Engineer: The target is a thioesterase from Campylobacterales.

Target sequence: MNIPHQEPIKFAKELLEVNKEFIKVKCEFSSLPTLPMLFEAAAQSSAGFSQEKEAKIGFLVSVKEVKLNKEPDTLEYVIKVEKNLEFGAVCEFSFNVFDLAENTNFATGVLTVMIQE

Starting binder sequence: MILSVNAKEYVEAVKKFVEENGLTDEQKEAAELVIEEVREFAKIMGNPEVLIVALPTDDEEEAGEQFGAKLAEFIAIFIQVAKDNLDYMRNN

Predicted structure:
Amino acid sequence: MNIPHQEPIKFAKELLEVNKEFIKVKCEFSSLPTLPMLFEAAAQSSAGFSQEKEAKIGFLVSVKEVKLNKEPDTLEYVIKVEKNLEFGAVCEFSFNVFDLAENTNFATGVLTVMIQE
Amino acid sequence: MILSVNAKEYVEAVKKFVEENGLTDEQKEAAELVIEEVREFAKIMGNPEVLIVALPTDDEEEAGEQFGAKLAEFIAIFIQVAKDNLDYMRNN
């Protein structure tokens, strides 16, 4: 299997809500998303916690407790990201992928980012 | 069934992925960054599990095959994210 050569894809389109504990981001896809596309969208959304003038580079180092509750059947979602833990350069977030009405949870998981200084 | 890999196992899986796929030099550079970051994470956290997936089957062989496919997908995504980060750093 060849690794896809893709330009950076922005799935996170609109910041719907932000506070210290969580963010919600409207995410849009050009085709029905696969689970890895949802991980990337969640990682993009987690950057919404940063308000710094210069964005710090974060490296996605783990994804765990992954569950797909329902196969994606639409192109638009609300992704909620909650900050669980900060320990030095390590930040852990929980994510949940919902439909626009937030009635259906399509996927959930935990991701960890290491922030470069 | 719940299957997982720890950081050490993940690093070896990334190396195998690089060997088995025709990656560009830029993708190989990104893969090295993935390995470095996971090793640094493991140094801080003590060889933690880095990918834990609940699979929809209780059949061991089927679960292993499904997990293997998901692991390859995760590695590809991590390499792409690392490549995007490298590109950002070089343009800013």

Analyst: All structures here are modelled, so every effect on binding is a prediction rather than a measurement.

Engineer: In round one, would arginine in place of the binder's Phe78 hurt its grip on the target?

Analyst: No, predicted binding improves greatly. The starting design has no reliable pose, whereas Arg78, on helix 3, forms a salt bridge with target Glu40 and rests against target Leu60. Arginine's long stem and charged tip probably suit a spot where a hydrophobic residue adjoins an acid. This becomes the running best.

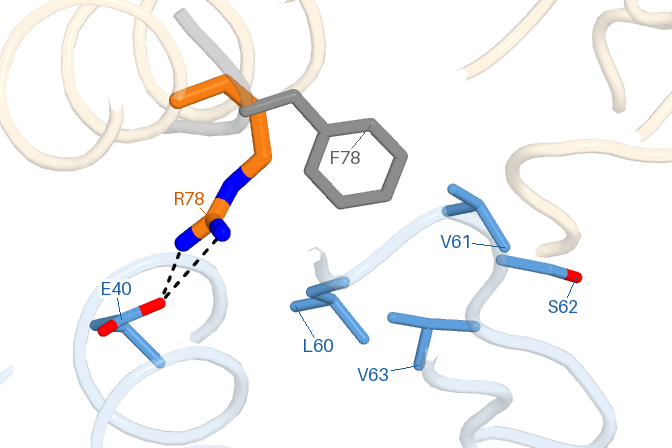
Arginine (orange) in place of binder Phe78 (gray), with target residues including Glu40 and Leu60 in blue. Here and below, any dashes link polar atoms that lie close in one sampled model; only those that persist from model to model count as bonds in the text.

Engineer: Does binding rise with glutamine in place of binder Glu49 and phenylalanine in place of Ile52?

Analyst: No, it is predicted to fall sharply. In the running best, loop residue Glu49 makes a backbone hydrogen bond to target Ser62, while Ile52, on strand 2, pairs backbones with target Val63 and touches target Lys64. The variant has no dependable pose. A bulky ring might disturb the strand pairing, but neither substitution is isolated. Both are dropped.

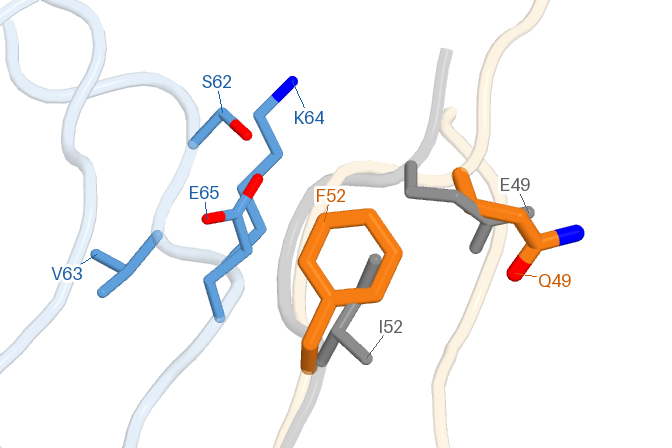
Phenylalanine in place of binder Ile52 and glutamine in place of Glu49, overlaid on the earlier pose beside target Ser62 through Glu65.

Engineer: Does isoleucine in place of binder Val50 help or hurt?

Analyst: It hurts predicted binding, so valine stays. This strand 2 position keeps its backbone pairing with target Val63 and adds a backbone hydrogen bond to target Ser62, while binder Asp84 reaches target Pro8. However, binder Leu51 loses target Phe39, and binder Glu73 loses target Thr34. The larger side chain may shift how this design sits.

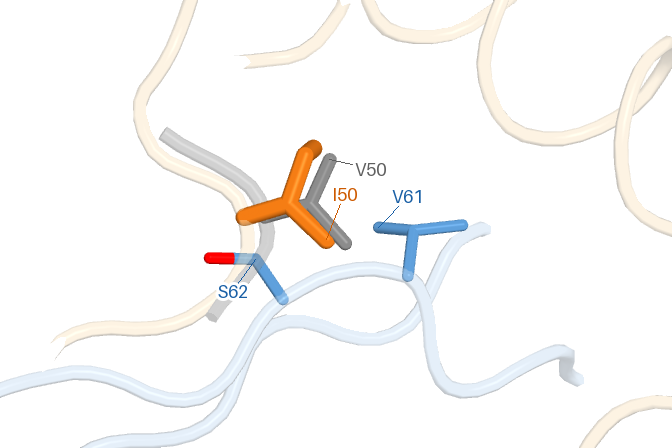
Isoleucine in place of binder Val50, near target Val61 and Ser62.

Engineer: Would tryptophan in place of binder Ile52, with lysine in place of Glu73, weaken the grip?

Analyst: Yes, the expected loss is large, and neither is kept. No convincing pose remains. Before, Ile52 paired with target Val63, and Glu73, on helix 3, hydrogen-bonded to target Thr34 and lay against target Pro36. Extra bulk on the strand, the charge reversal or both could be responsible.

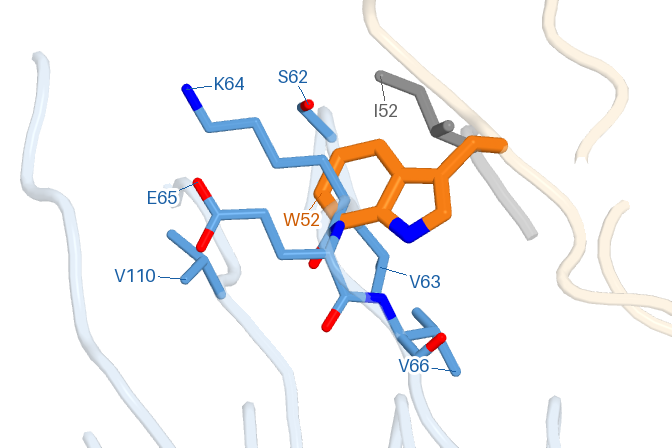
Tryptophan in place of binder Ile52, overlaid on the earlier pose with target Ser62 through Val66 and Val110.

Engineer: Tell me whether binding rises with lysine in place of binder Glu37.

Analyst: Yes, modelled binding rises, and Lys37 joins Arg78 in the running best. Both the old and new residues, on helix 2, lie against target Phe59 and hydrogen-bond to target Gln116. The charge reverses, but the contacts themselves don't explain the gain.

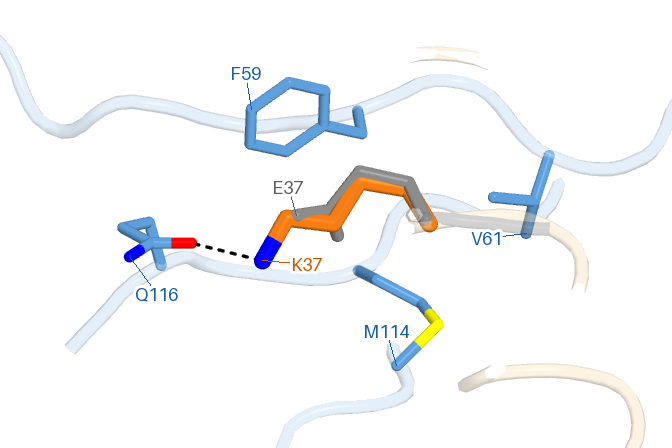
Lysine in place of binder Glu37, with target Phe59, Val61, Met114 and Gln116.

Engineer: Does arginine in place of binder Val81 help or hurt?

Analyst: It hurts badly in the prediction and is set aside. Val81, on helix 3, nestles against target His5, Ile9 and Glu40, and with arginine the binder cannot be placed with confidence. A long, charged side chain may be hard to accommodate there in this particular design.

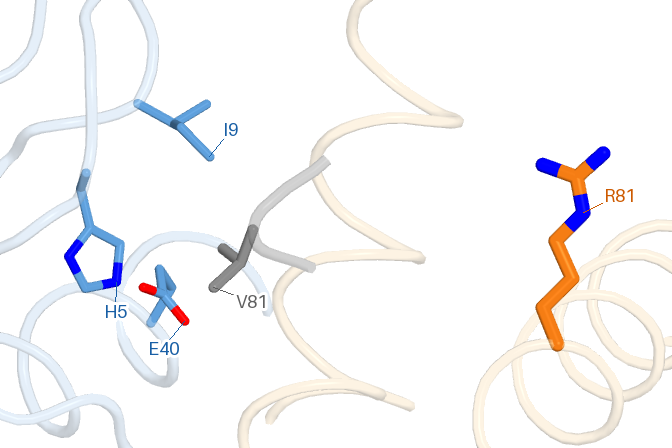
Arginine in place of binder Val81, overlaid on the earlier pose near target His5, Ile9 and Glu40.

Engineer: Would leucine in place of binder Asp87 hurt the grip?

Analyst: No, binding is expected to hold steady. Asp87, on helix 3, only grazes target Gln6, and leucine finds no lasting contact, though binder Ile44 gains one with target Met114. The position seems too peripheral to matter much, and the running best is unchanged.

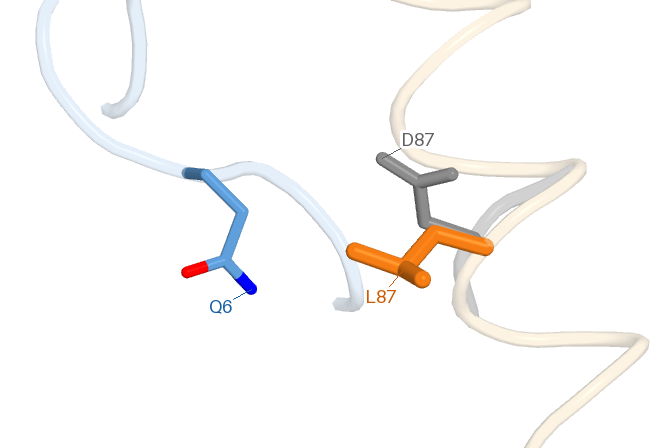
Leucine in place of binder Asp87, near target Gln6.

Engineer: Does binding rise with leucine in place of binder Phe74 and phenylalanine in place of Tyr88?

Analyst: No, computed binding falls, and both helix 3 substitutions are dropped. Phe74 sits against target Phe39, Leu60 and Val63, whereas leucine only brushes target Pro36 and Phe39. Either ring at 88 touches target Pro4 and Ile57. Binder Val50 gains contact with target Ser62, but binder Glu49 loses its bond there, and binder Leu51 leaves target Phe39. An underfilled hydrophobic patch around 74 is plausible, though the pair prevents assigning blame.

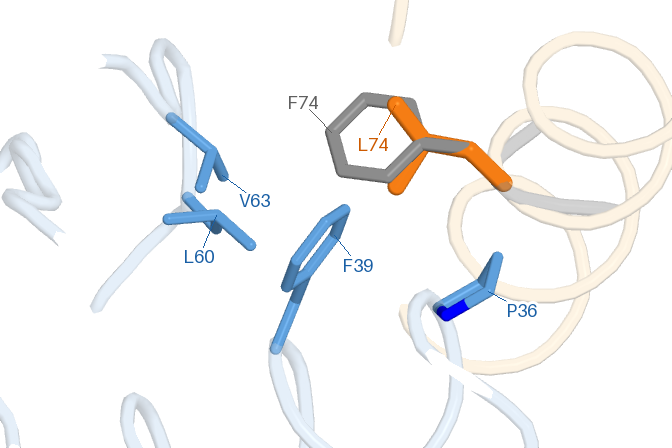
Leucine in place of binder Phe74, with target Pro36, Phe39, Leu60 and Val63.

Engineer: Does tyrosine in place of binder Glu49 help or hurt?

Analyst: Neither, by the prediction, so Glu49 stays. The loop's hydrogen bond to target Ser62 survives. It comes from the backbone, which probably explains why such a different side chain is tolerated.

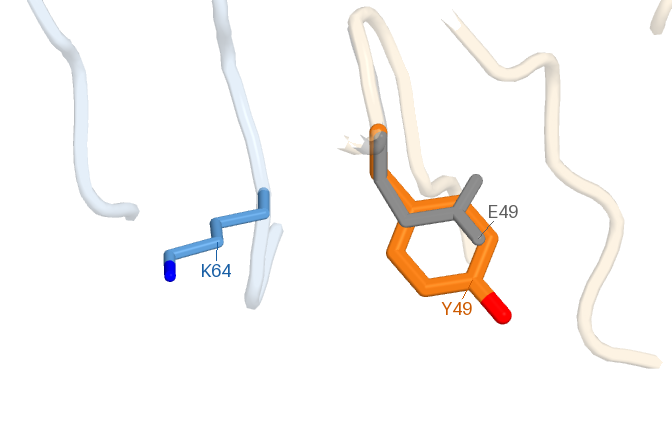
Tyrosine in place of binder Glu49, beside target Lys64.

Engineer: Would threonine in place of binder Val50 loosen the grip?

Analyst: Yes, it is predicted to weaken binding, and valine is retained. Backbone pairing with target Val63 persists, so the contacts offer no explanation. Threonine has roughly valine's shape but carries a hydroxyl, and that polarity may suit this strand position less well.

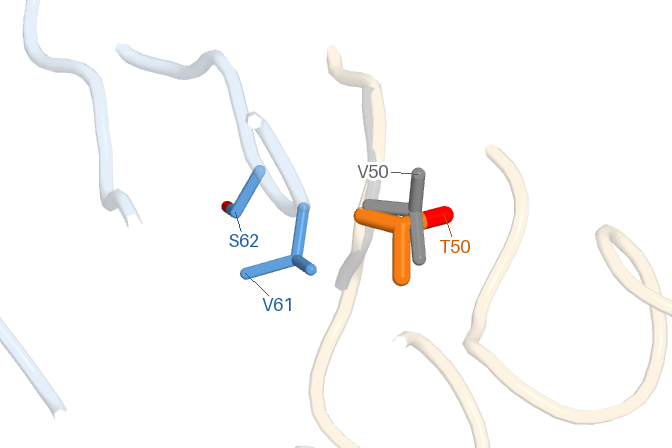
Threonine in place of binder Val50, near target Val61 and Ser62.

Engineer: Tell me whether binding rises with glutamate in place of binder Ile52 and arginine in place of Val81.

Analyst: Yes, predicted binding rises, and both enter the running best. Glu52 keeps the contacts with target Val63 and Lys64, extends the backbone pairing to target Val66 and hydrogen-bonds to the backbone of target Glu65. Arg81 gives up target His5 and Ile9 but forms a salt bridge with target Glu40. Binder Val53 now touches target Val66, and binder Asn85 bonds to the backbone of target Gly58.

Arg81 alone is strongly disfavored in round six, so its effect depends on position 52. Perhaps the longer strand pairing seats the binder so that arginine fits. Glu52 without Arg81 is untested.

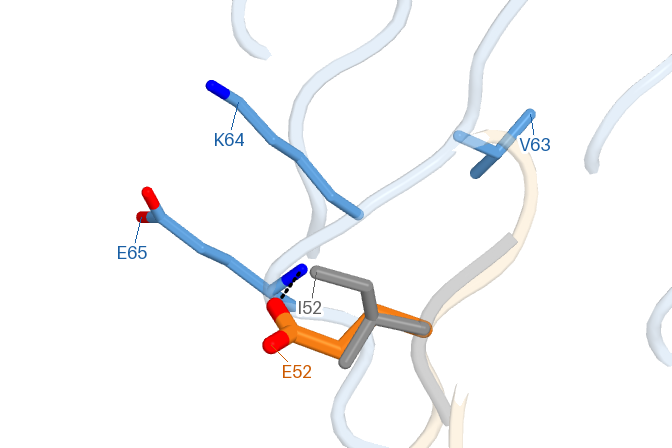
Glutamate in place of binder Ile52, with target Val63, Lys64 and Glu65.

Engineer: On this running best, does isoleucine in place of binder Val50 help or hurt?

Analyst: Neither, as modelled, and it is not carried forward. Pairing with target Val63 holds, although binder Val38, Phe74 and Asn85 lose contact with target Val61, Leu60 and Gly58, respectively. The same substitution is unfavorable in round three, so its cost appears to depend on the surrounding design.

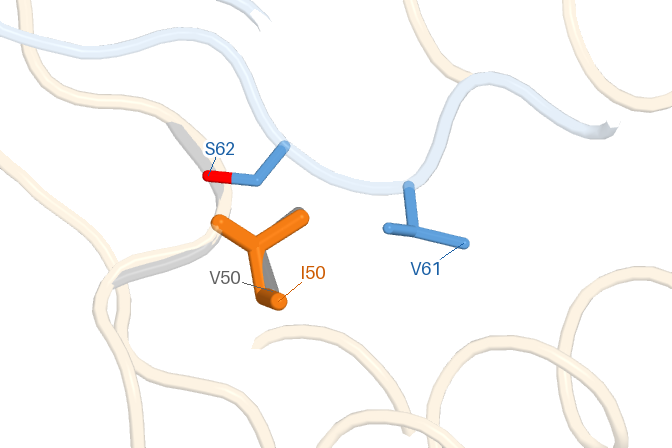
Isoleucine in place of binder Val50, beside target Val61 and Ser62.

Engineer: Would tyrosine in place of binder Arg78 hurt the grip?

Analyst: Yes, predicted binding weakens greatly, so Arg78 stays. Tyrosine touches target Leu60 and Val61 and hydrogen-bonds to the backbones of target Leu60 and Ser62, but this position's salt bridge to target Glu40 is gone. Binder Arg81 gains a bond to the backbone of target Gly58, while binder Val38 loses target Val61. With phenylalanine also faring poorly at 78, the likely lesson is that an aromatic ring cannot replace the positive charge.

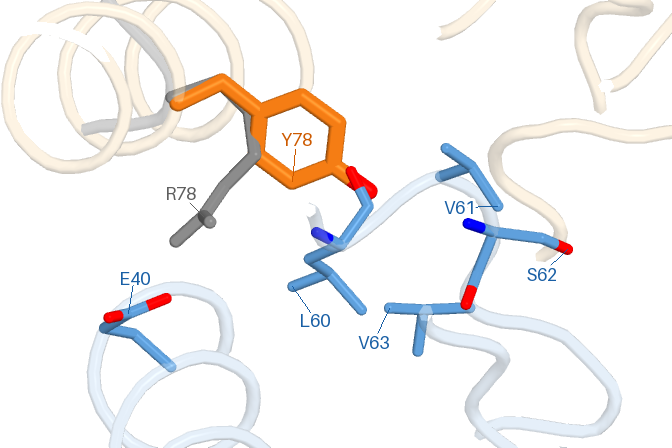
Tyrosine in place of binder Arg78, with target Glu40 and Leu60 through Val63.

Engineer: Does binding rise with aspartate in place of binder Asn21?

Analyst: No, it is computed to stay flat, and the running best stands. Neither residue at this loop position keeps in contact with the target, so the added charge probably has little to act on.

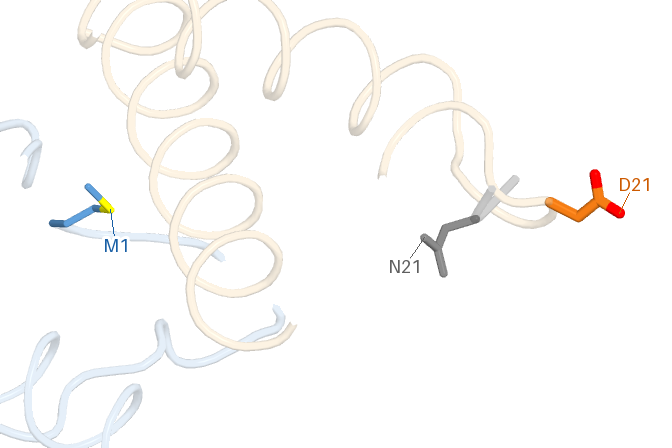
Aspartate in place of binder Asn21, shown with target Met1.

Engineer: Does tyrosine in place of binder Phe41, with threonine in place of Lys70, help or hurt?

Analyst: Neither, in the prediction, and the pair is not kept. On helix 2, Tyr41 retains phenylalanine's contacts with target Val61, Ser62, Thr112 and Met114, and adds target Val90. On helix 3, position 70 trades target Leu35 for Pro36, which binder Phe74 now also touches. The contacts seem to rearrange without net benefit.

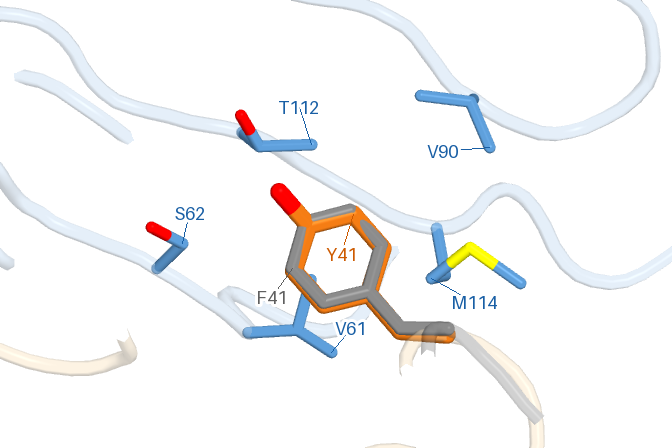
Tyrosine in place of binder Phe41, with target Val61, Ser62, Val90, Thr112 and Met114.

Engineer: Would isoleucine in place of binder Val53 weaken the grip?

Analyst: No, modelled binding holds steady, and valine stays. On strand 2, Val53 touches target Val66, and the longer isoleucine also reaches target Leu35 and Phe39. Binder Phe17 gains target Ile3, but binder Val38 and Phe74 lose target Val61 and Leu60, respectively. The gains and losses may cancel.

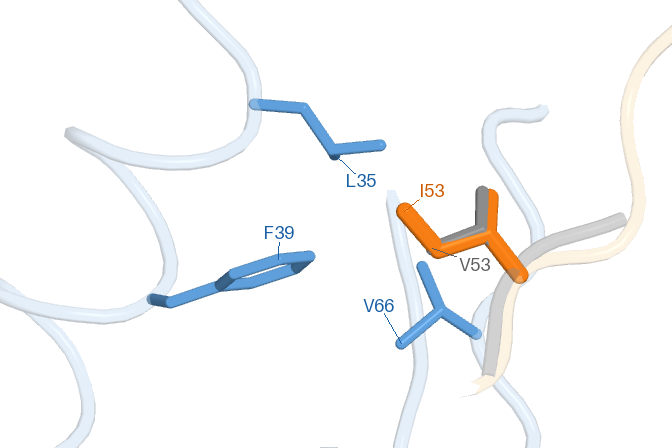
Isoleucine in place of binder Val53, with target Leu35, Phe39 and Val66.

Engineer: Tell me whether binding rises with tyrosine in place of binder Phe41 on its own.

Analyst: No, predicted binding stays flat, so Phe41 remains. Tyrosine again keeps the ring's contacts and adds target Val90, suggesting that its hydroxyl is tolerated but contributes little. Comparison with round fifteen also implies that Thr70 is roughly neutral alongside Tyr41.

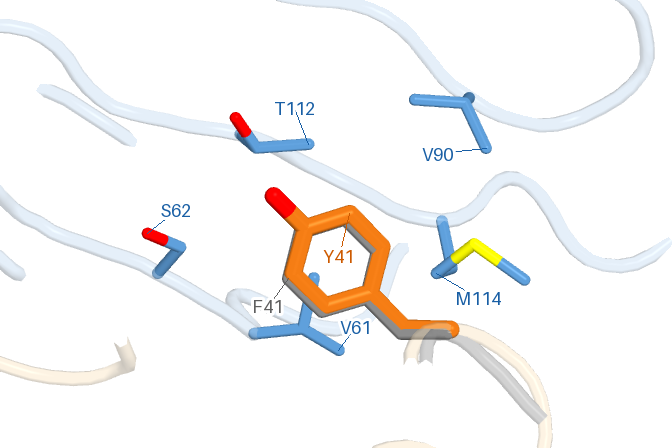
Tyrosine in place of binder Phe41, among target Val61, Ser62, Val90, Thr112 and Met114.

Engineer: Which design is best overall?

Analyst: The one from round eleven, predicted to bind far better than the start. It has lysine in place of Glu37, glutamate in place of Ile52, and arginine in place of both Phe78 and Val81.

Its sequence: MILSVNAKEYVEAVKKFVEENGLTDEQKEAAELVIEKVREFAKIMGNPEVLEVALPTDDEEEAGEQFGAKLAEFIAIRIQRAKDNLDYMRNN

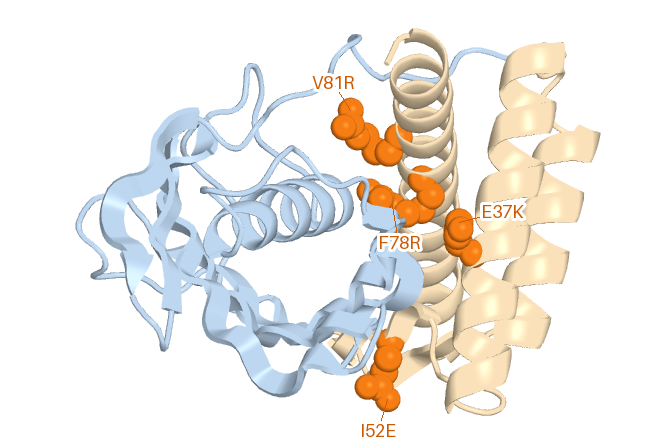
The whole final complex, with the target pale blue, the binder pale orange and the side chains that differ from the start as orange spheres.

Engineer: What does this target want from a binder?

Analyst: The predictions favor positive charge facing target Glu40, chiefly from binder Arg78, with Arg81 favored only alongside Glu52. They also favor a binder strand, positions 50 to 54, whose backbone pairs with target Val63 and Val66. Valine is the safest choice tried at 50.

Hydrophobic packing surrounds these anchors. Binder Phe74 covers target Phe39, Leu60 and Val63, binder Ile77 meets target Pro36 and Met37, and binder Tyr88 and Met89 lie on target Ile57. On the binder's helix 2, either phenylalanine or tyrosine at 41 suits target Val61 and Met114, and lysine is preferred to glutamate at 37.

The predictions argue against aromatic rings at binder position 78, threonine at 50 and Arg81 combined with Ile52. Large rings at 52, lysine at 73 and leucine at 74 are also suspect, though each appears only with another substitution. The single substitutions at binder positions 21, 49, 53 and 87 make little difference, and extra contacts alone do not ensure better predicted binding.